The antibody in this design covers a largely helical patch on an anti-sigma factor antagonist from an Anaerolineaceae bacterium. Leucines, valines and other nonpolar residues fill the middle of the patch, with a small polar loop at one edge and charged side chains at another.

Target sequence: MEIRTEIMKRTVLVTVSGEVNSATAPELDQLLREQIAAGHKNLVVNLQDVSFMSSAGLQALIGAQMKVRRMVPPGNVVLSEVPPRLKETFELVGFHHVFTLYDSNLEAVGSF

Starting antibody Fv: VH: EVQLVESGGGLVQPGGSLRLSCAASGFTYNVGGMHWVRQAPGKGLEWVASIILSILHTSYADSVKGRFTISADTSKNTAYLQMNSLRAEDTAVYYCARVVIGDSGPIPLLYWGQGTLVTVSS VL: DIQMTQSPSSLSASVGDRVTITCRASQSISDLLAWYQQKPGKAPKLLIYSADILLSGVPSRFSGSRSGTDFTLTISSLQPEDFATYYCQQAKRQIATFGQGTKVEIK

Predicted structure:
């Protein structure tokens, strides 16, 4: 699993690649926590190259969303370029009720 | 290590109410859904209701909408099924079951409890 | 709504027989199909998920396959412990829809 961050005006684009499993999800969770602790509350998480995400990875995303929604003024975590296979998992666990999914980074960043 | 234990079954008259509980242990994360599945004597499996634990979003089979309410207390790792206006056709063994999102993808209804019997009879 | 049509409703077989059970989805569910085994008085047990993935600890005589919306559970050589009722289940959405079940009985 690889993670890349890009800081834009008032958003952070977090690009995740590879498998997000029980061994690698703590790295994603820590990175998201660090971005939020640094004051970033408008996050785009790009999942285009994520082959798979376990419960630990899903929990890291939910945790980040709950943290930013408690900030003043509230932030938001949005997801971009979610692969079809991962969308199937997301529908099963109800992520379409928690996150807005965008087809491109441009649209996701533009939502802020 | 992982366990689901149902409770609250029993004999109840038509029109009565009963509350089932499903206590979960051994789970690290509250991602995924908790489901109630019932089986009438000599019949097949019928999905009843589910709750997405992370957001408390509920879904119901048409046969129970308006009569049954699923809920959860994630601090106690427990889901509930409140059953009102009970009918003879609600007589069944009620199982709770849980979806797990494993390292290789979602695993549907991987864990099941032993079931609790609900008998609706005069 | 997704309907699951399972066939046959019952079958009789002898130890060593090859047994095939089919399940048809009323619309596409991708490969999001699970197979369960249930013995009398017991909760169902998951055998196969994602159409063809054996759960760890399930004997290799069990296999699953998919052709479009048609799904098949195969037991290559039936054993005495395999006499049970089998259910398919669509796992595409929060709603878990089961087939009617197939009872496998001793001949």
């Amino acid at each position: 699993m690889e993670i890349r961050t890009e800081i834009m005006k008032r958003t952070v684009l977090v690009t995740v690649s590879g498998e997000v499993n029980s061994a690698t999800a703590p790295e994603l969770d820590q990175l998201l926590r660090e971005q939020i602790a640094a004051g970033h509350k408008n996050l785009v998480v790009n999942l285009q190259d994520v082959s798979f995400m376990s419960s630990a990875g899903l929990q890291a995303l939910i945790g980040a969303q709950m943290k930013v929604r408690r900030m003043v003024p509230p932030g938001n975590v949005v997801l971009s370029e979610v692969p079809p296979r991962l969308k199937e998992t997301f529908e099963l666990v109800g992520f379409h009720h928690v996150f807005t999914l965008y087809d491109s980074n441009l649209e996701a960043v533009g939502s802020f | 290590e992982v366990q689901l234990v149902e409770s609250g079954g029993g004999l109840v008259q038509p029109g009565g109410s009963l509350r089932l509980s499903c206590a979960a242990s051994g789970f690290t994360y509250n991602v995924g859904g908790m489901h109630w599945v019932r089986q009438a004597p000599g019949k097949g499996l019928e999905w009843v209701a589910s709750i997405i634990l992370s957001i408390l979003h509920t879904s119901y089979a048409d046969s129970v909408k308006g009569r049954f309410t699923i809920s959860a207390d994630t601090s106690k790792n427990t889901a509930y099924l409140q059953m009102n206006s009970l009918r003879a056709e609600d007589t069944a063994v009620y199982y709770c079951a849980r979806v797990v999102i494993g390292d290789s993808g979602p695993i549907p209804l991987l864990y099941w409890g032993q079931g609790t019997l609900v008998t609706v009879s005069s | 709504d997704i309907q699951m049509t399972q066939s046959p409703s019952s079958l009789s077989a002898s130890v060593g027989d090859r047994v095939t059970i089919t399940c048809r989805a009323s619309q596409s569910i991708s490969d999001l199909l699970a197979w369960y085994q249930q013995k009398p008085g017991k909760a169902p047990k998951l055998l196969i998920y994602s159409a063809d993935i054996l759960l760890s600890g399930v004997p290799s005589r069990f296999s699953g396959s998919r052709s479009g919306t048609d799904f098949t559970l195969t037991i290559s050589s039936l054993q005495p412990e395999d006499f049970a009722t089998y259910y398919c289940q669509q796992a595409k959405r929060q709603i878990a829809t089961f087939g009617q079940g197939t009872k496998v009985e001793i001949k």

All the structures and binding outcomes here come from prediction, and none has been measured. Numbering is sequential along each chain. Antibody residues are marked heavy or light, and the rest belong to the target. Each variant is built on the best design so far, called the baseline, and compared with it.

## Variant 1: three changes in CDR-H3

Heavy V99 rests against target L92, while heavy G102 and G105 graze target S54 and F52, respectively. What does heavy V99A + G102S + G105F do?

Result: Computed binding goes down sharply, and no reliable bound arrangement emerges. The loop may need a glycine's flexibility, though the three effects cannot be separated.

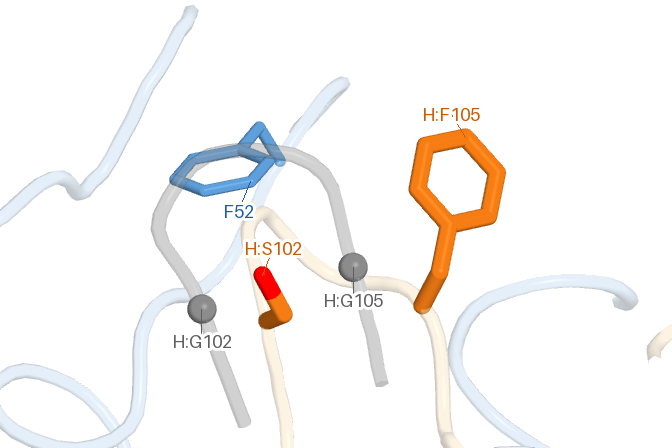
Heavy G102S + G105F with target F52, showing old side chains in gray, new ones in orange and the target in blue. Here and below, any dashes link polar atoms that lie close in one sampled model; only those that persist from model to model count as bonds in the text.

## Variant 2: two serines

Heavy S54 just reaches target I62, and light S30 hydrogen bonds to target E88. How does heavy S54G + light S30T fare?

Result: Computed binding holds steady, so the baseline stays. Threonine retains a hydroxyl and the bond to E88. The glycine makes no lasting contact, but the serine it replaces probably contributes little.

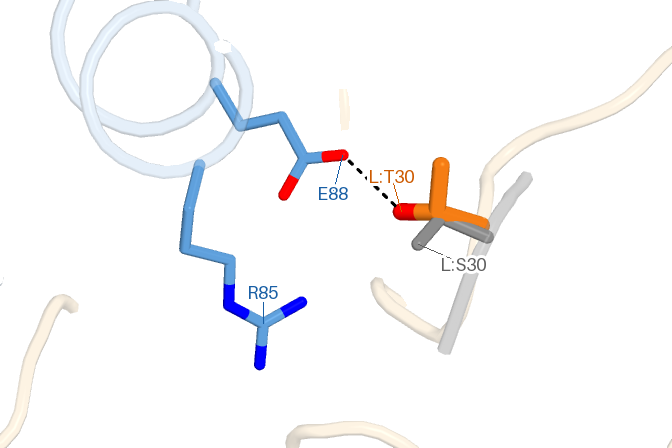
Light S30T with target R85 and E88.

## Variant 3: a ring and an amide

Heavy H57 lies against target H97 and hydrogen bonds to it, while heavy V99 touches target L92. What follows from heavy H57Y + V99Q?

Result: There is little change in computed binding, and neither mutation is kept. Both new residues touch the same partners, though the bond to H97 disappears. Target S55 also loses its contact with heavy Y29 and its hydrogen bonds to the heavy I101 backbone, suggesting that these are dispensable.

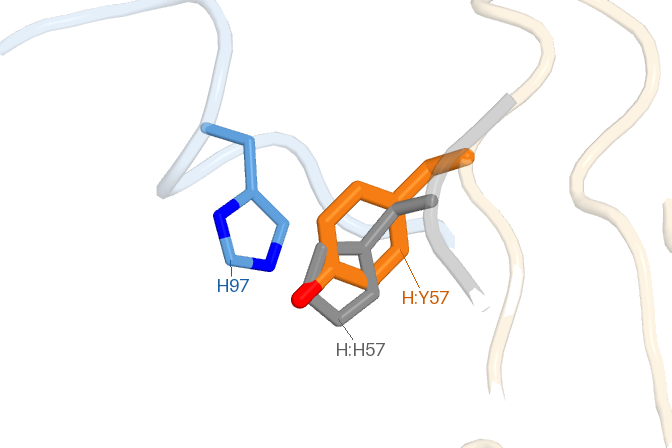
Heavy H57Y with target H97.

## Variant 4: one carbon and one charge

Heavy I101 nestles among target S54, S55, L58, T89 and V93, its backbone bonded to S55. Light D31 forms a salt bridge with target R85 but sits near the like-charged E88. Where does heavy I101V + light D31N lead?

Result: Computed binding goes down, with no dependable placement of the antibody. Valine may underfill the central site, the missing charge may matter, or both.

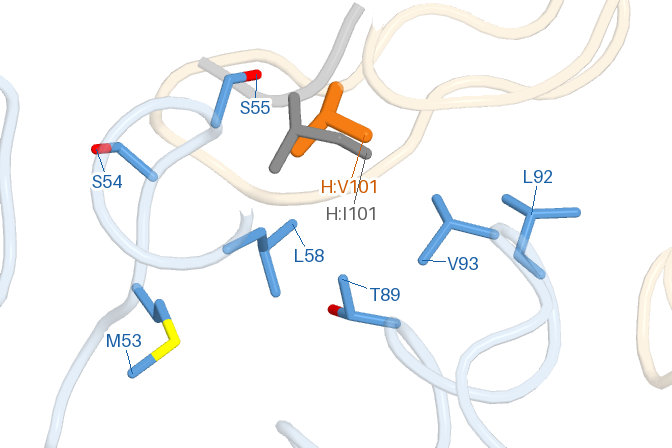
Heavy I101V with target S55, L58, T89, V93 and their neighbors.

## Variant 5: tyrosine in the center

Heavy I101 again starts against target L58 and V93, heavy S104 brushes target F52, and light D31 pairs with target R85. What about heavy I101Y + heavy S104L + light D31T?

Result: A steep drop in computed binding leaves no trustworthy complex. Tyrosine may be too large for the isoleucine's place, and threonine cannot form the salt bridge.

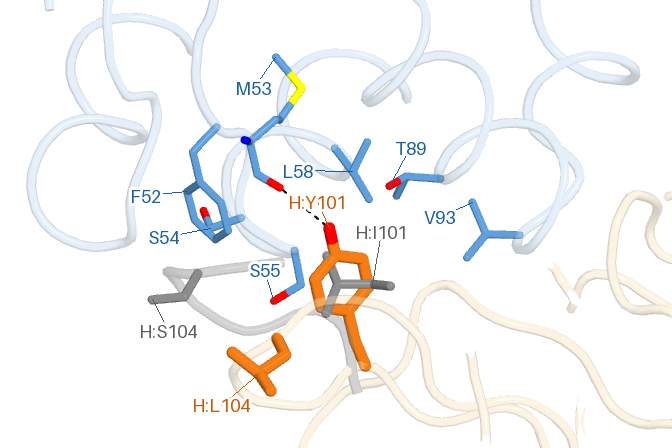
Heavy I101Y + S104L with target residues including F52, L58 and V93.

## Variant 6: a change in each heavy loop

Heavy Y29 covers target S55, A56 and Q59. Heavy I55 meets target G94, H97 and V98, and heavy I101 occupies the center by target L58. How does heavy Y29A + I55Q + I101L compare?

Result: Computed binding goes far down, and the new contacts are too uncertain to read. Leucine is as nonpolar as isoleucine but branches differently, and disturbing three packing sites together is probably too much.

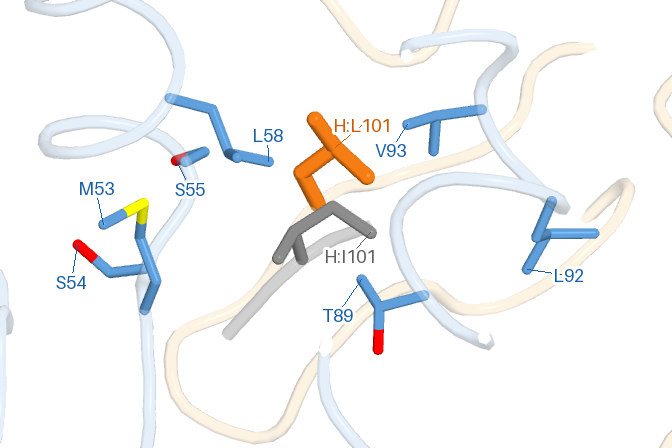
Heavy I101L amid target residues including S55, L58, T89 and V93.

## Variant 7: at the polar loop

Heavy D103 leans on target N21 and hydrogen bonds to both the side chain and backbone of target S22. What happens with heavy D103T alone?

Result: Down goes computed binding, and the antibody has no clear docking position. Threonine's lone hydroxyl probably cannot reproduce the bonds that aspartate's two oxygens accept.

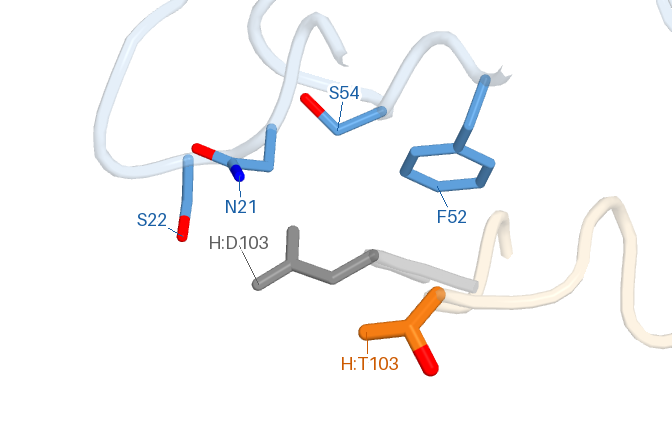
Heavy D103T with target N21, S22, F52 and S54.

## Variant 8: glycine to glutamate

Heavy G102 makes only glancing contact with target S54. Does heavy G102E change anything?

Result: Computed binding stays level, and the starting design remains the baseline. Glutamate also just skims S54, so its side chain likely has room. Heavy I101 loses its backbone-to-backbone bond with target S55 and its contact with target T89 at no evident cost.

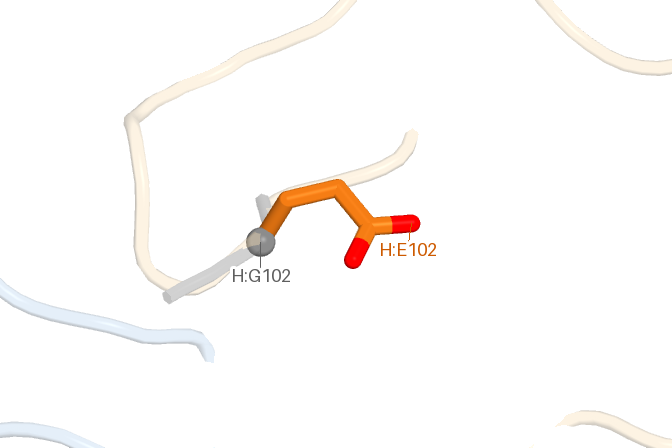
Heavy G102E, with no target residue near enough to draw.

## Variant 9: serine to tyrosine

Heavy S54, in CDR-H2, scarcely meets target I62. What is the effect of heavy S54Y?

Result: Computed binding goes up, making this the new baseline. The tyrosine settles against target I62, F95 and V98 and hydrogen bonds to the backbone of target V93. Its ring likely covers nonpolar surface that serine is too short to reach, which also fits the earlier indifference to glycine here.

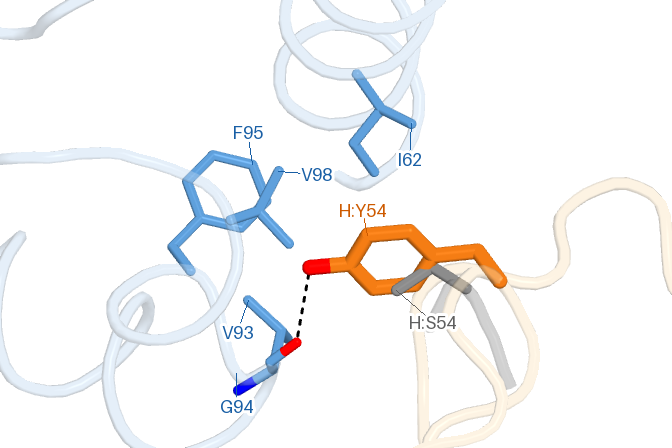
Heavy S54Y with target I62, V93, G94, F95 and V98.

## Variant 10: two amides

Heavy D103 holds target N21 and S22, while light L32 rests on target E88. How does heavy D103N + light L32Q turn out?

Result: The pair brings computed binding down. Glutamine gains a hydrogen bond to E88, but asparagine keeps only the N21 contact. As with threonine, the likely trouble is losing aspartate's grip on S22, although the light chain mutation may contribute.

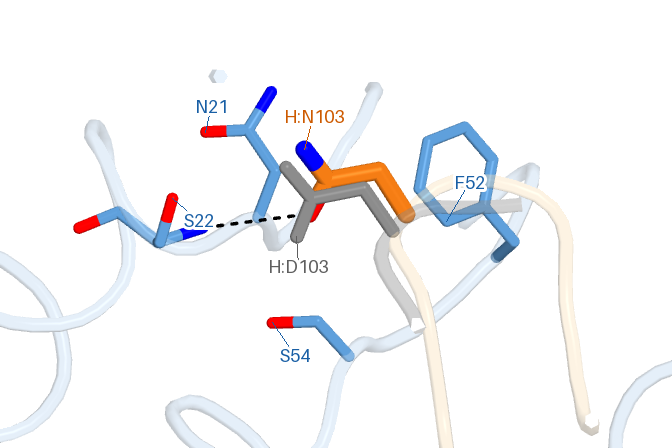
Heavy D103N with target N21, S22, F52 and S54.

## Variant 11: replacing two rings

Heavy Y29 lies across target S55, A56 and Q59, whereas heavy P108 has no consistent partner on the target. What comes of heavy Y29D + P108G?

Result: Computed binding rises, and both mutations join the baseline. The aspartate hydrogen bonds to S55, and heavy Y54 gains a bond to the backbone of target G94. A small acceptor may suit this polar rim, or glycine may let CDR-H3 relax. Neither mutation is tested alone.

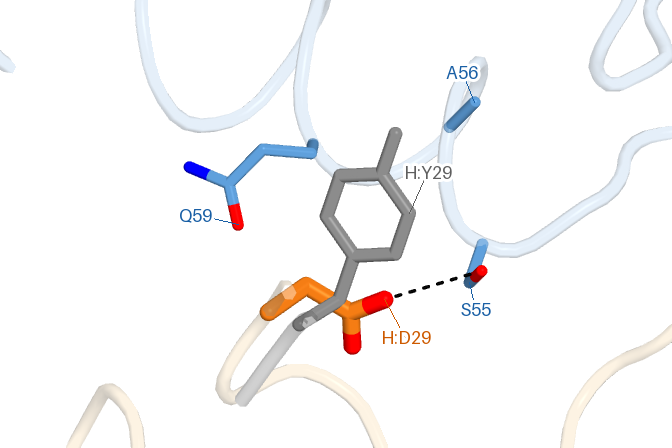
Heavy Y29D with target S55, A56 and Q59.

## Variant 12: nonpolar neighbors

Heavy G102 skims target M53 and S54, next to the bonds between heavy D103 and target S22. What does heavy G102A + D103L bring?

Result: Computed binding plunges, with no credible bound structure. Leucine's side chain cannot hydrogen bond, and since heavy position 102 tolerates glutamate, the lost aspartate is the likelier cause.

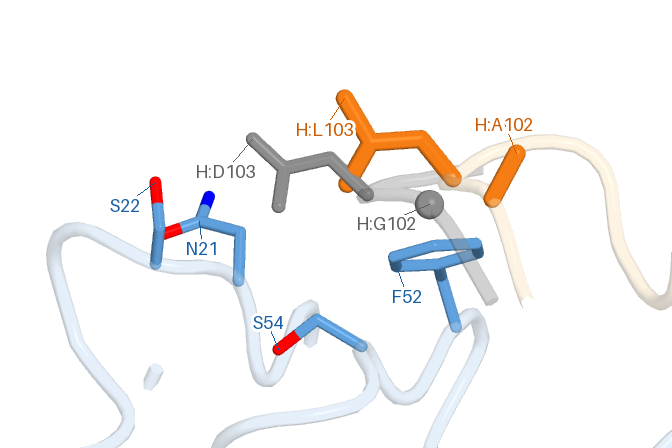
Heavy G102A + D103L with target N21, S22, F52 and S54.

## Variant 13: branched side chains

In this baseline, heavy I55 touches target H97, and heavy G105 grazes target F52. How does the complex respond to heavy I55V + G105I?

Result: Computed binding falls a long way, and the antibody cannot be placed with confidence. Variant 1 also puts bulk at heavy position 105 and fares similarly, hinting that glycine matters there, though both carry other mutations.

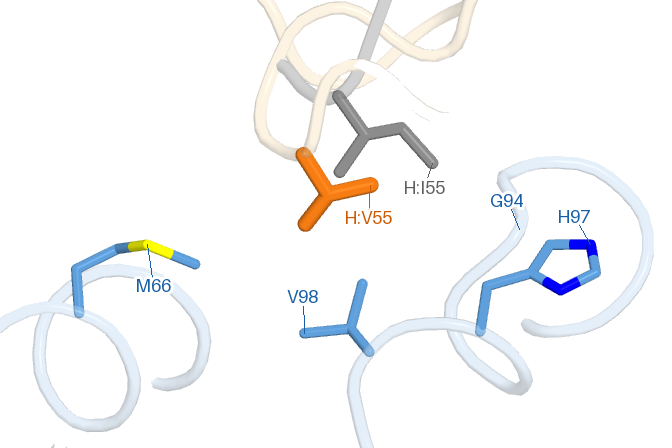
Heavy I55V with target M66, G94, H97 and V98.

## Variant 14: moving the aromatics

Heavy Y54 contacts target I62, F95 and V98 and bonds to the target backbone at V93 and G94. Heavy I101 sits against target S54, S55, L58 and V93, and heavy S104 brushes target F52. What happens with heavy Y54I + I101H + S104W?

Result: Computed binding goes down heavily, leaving no reliable contacts to inspect. Plausible causes include losing the tyrosine's reach and pushing a polar histidine into the nonpolar center.

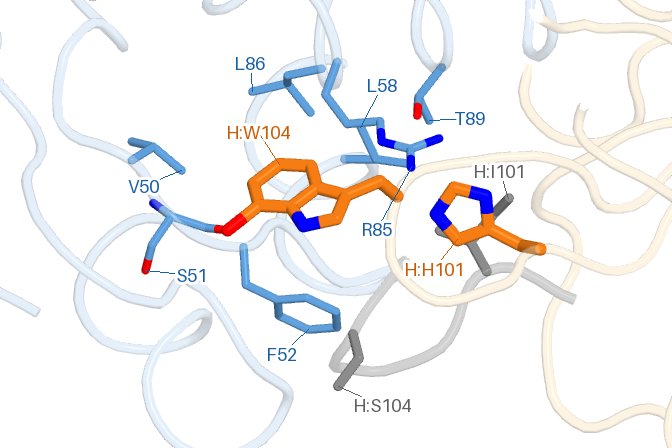
Heavy I101H + S104W with target residues including F52, L58, R85 and T89.

## Variant 15: center and edges

Heavy I101 meets target L58 and V93, heavy D103 bonds to target S22, and light S30 bonds to target E88. Where does heavy I101T + heavy D103K + light S30Y land?

Result: Computed binding ends far below the baseline. Threonine touches only target T89, lysine turns to target F52 and a salt bridge with E19, and tyrosine hardly reaches E88. Heavy V99 picks up target L92, but the new contacts apparently cannot replace the old ones.

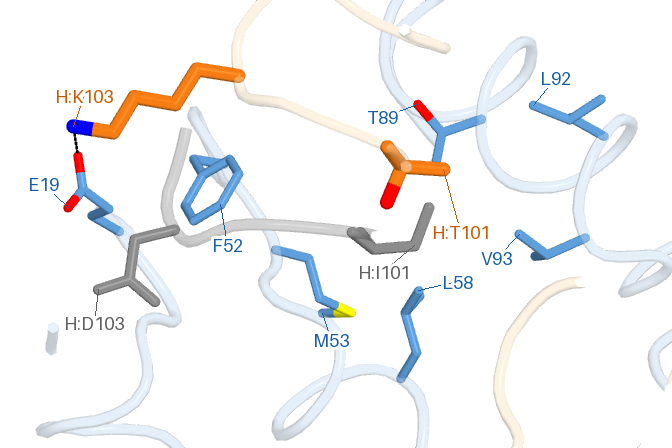
Heavy I101T + D103K with target residues including E19, F52, L58 and T89.

## Variant 16: larger residues on both chains

Heavy H57 rests on target H97, light L32 meets target E88, and light A91 just reaches target L92. What does heavy H57Y + light L32F + light A91L do?

Result: Computed binding goes up, and all three mutations are carried forward. Phenylalanine spreads over target R85, E88 and T89, leucine presses against L92, and tyrosine stays on H97, while heavy Y54 loses its bond to target G94. Heavy H57Y is also part of the neutral variant 3, so fuller light chain packing is the likelier explanation.

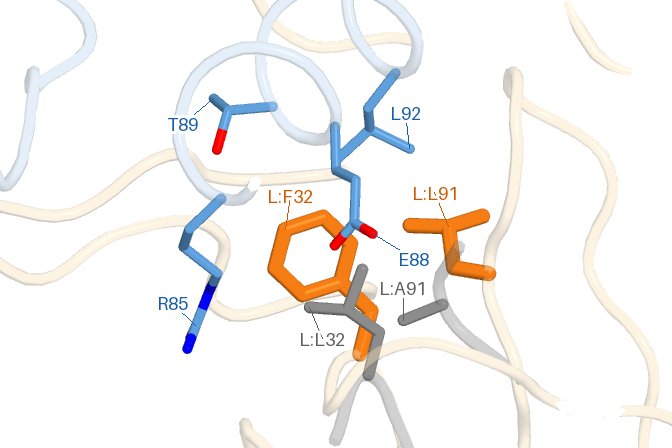
Light L32F + A91L with target R85, E88, T89 and L92.

## Variant 17: glycine and proline

Heavy L56 makes no regular target contact, and heavy G102 lightly touches target M53 and S54. How does heavy L56G + G102P compare?

Result: Computed binding is essentially unchanged, and the baseline stands. Proline grazes target F52 and S54. Heavy V31 and I101 gain contacts with target S55, and heavy I101 with target T89, while heavy P106 leaves target T89 and L92. These shifts may cancel out.

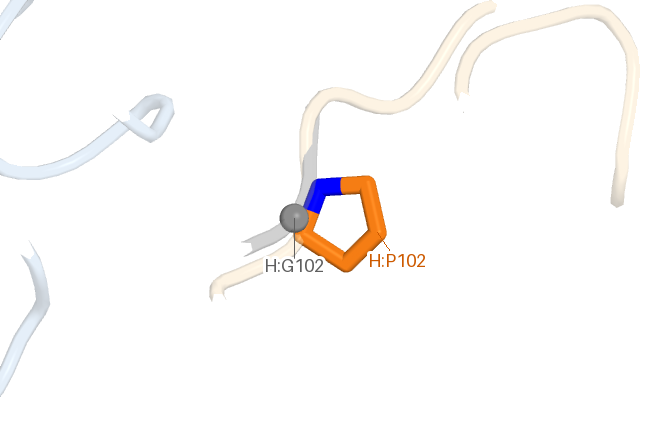
Heavy G102P, with no target residue close enough to show.

## The best design

Variant 16 is the overall best, with computed binding far above the start. It carries heavy Y29D + S54Y + H57Y + P108G and light L32F + A91L.

Final sequence: VH: EVQLVESGGGLVQPGGSLRLSCAASGFTDNVGGMHWVRQAPGKGLEWVASIILYILYTSYADSVKGRFTISADTSKNTAYLQMNSLRAEDTAVYYCARVVIGDSGPIGLLYWGQGTLVTVSS VL: DIQMTQSPSSLSASVGDRVTITCRASQSISDFLAWYQQKPGKAPKLLIYSADILLSGVPSRFSGSRSGTDFTLTISSLQPEDFATYYCQQLKRQIATFGQGTKVEIK

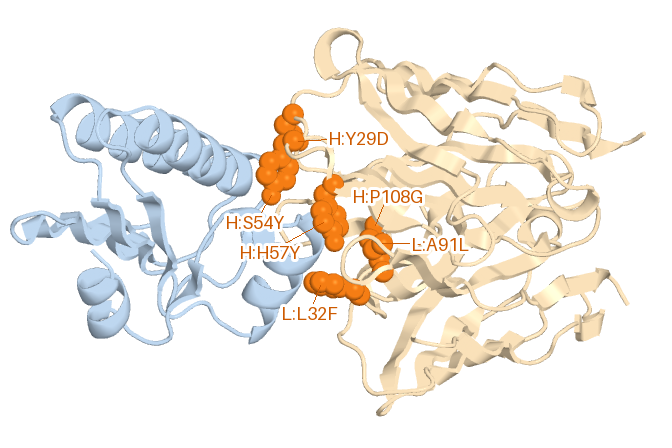
The final complex, with the target in pale blue, the antibody in pale orange and side chains that differ from the start as orange spheres.

## What this target wants

The predictions favor nonpolar side chains fitted to the middle of the patch. Heavy I101 and V31 cover target L58 and V93, and heavy Y54, the only gain traced to a single mutation, reaches target I62, F95 and V98 while bonding to the backbone. Larger hydrophobic residues, light F32 and L91, appear to suit the target helix from R85 to L92.

Around the rim, the predictions favor short polar partners: heavy D103 for target S22 above all, along with heavy D29 for target S55, light S30 for target E88 and light D31 for target R85.

They argue against replacing heavy D103, even with asparagine. Computed binding also goes down in every variant that changes heavy I101, heavy G105 or light D31, although those mutations always come with others. Heavy position 102 is more forgiving, accepting glutamate or proline with little predicted change.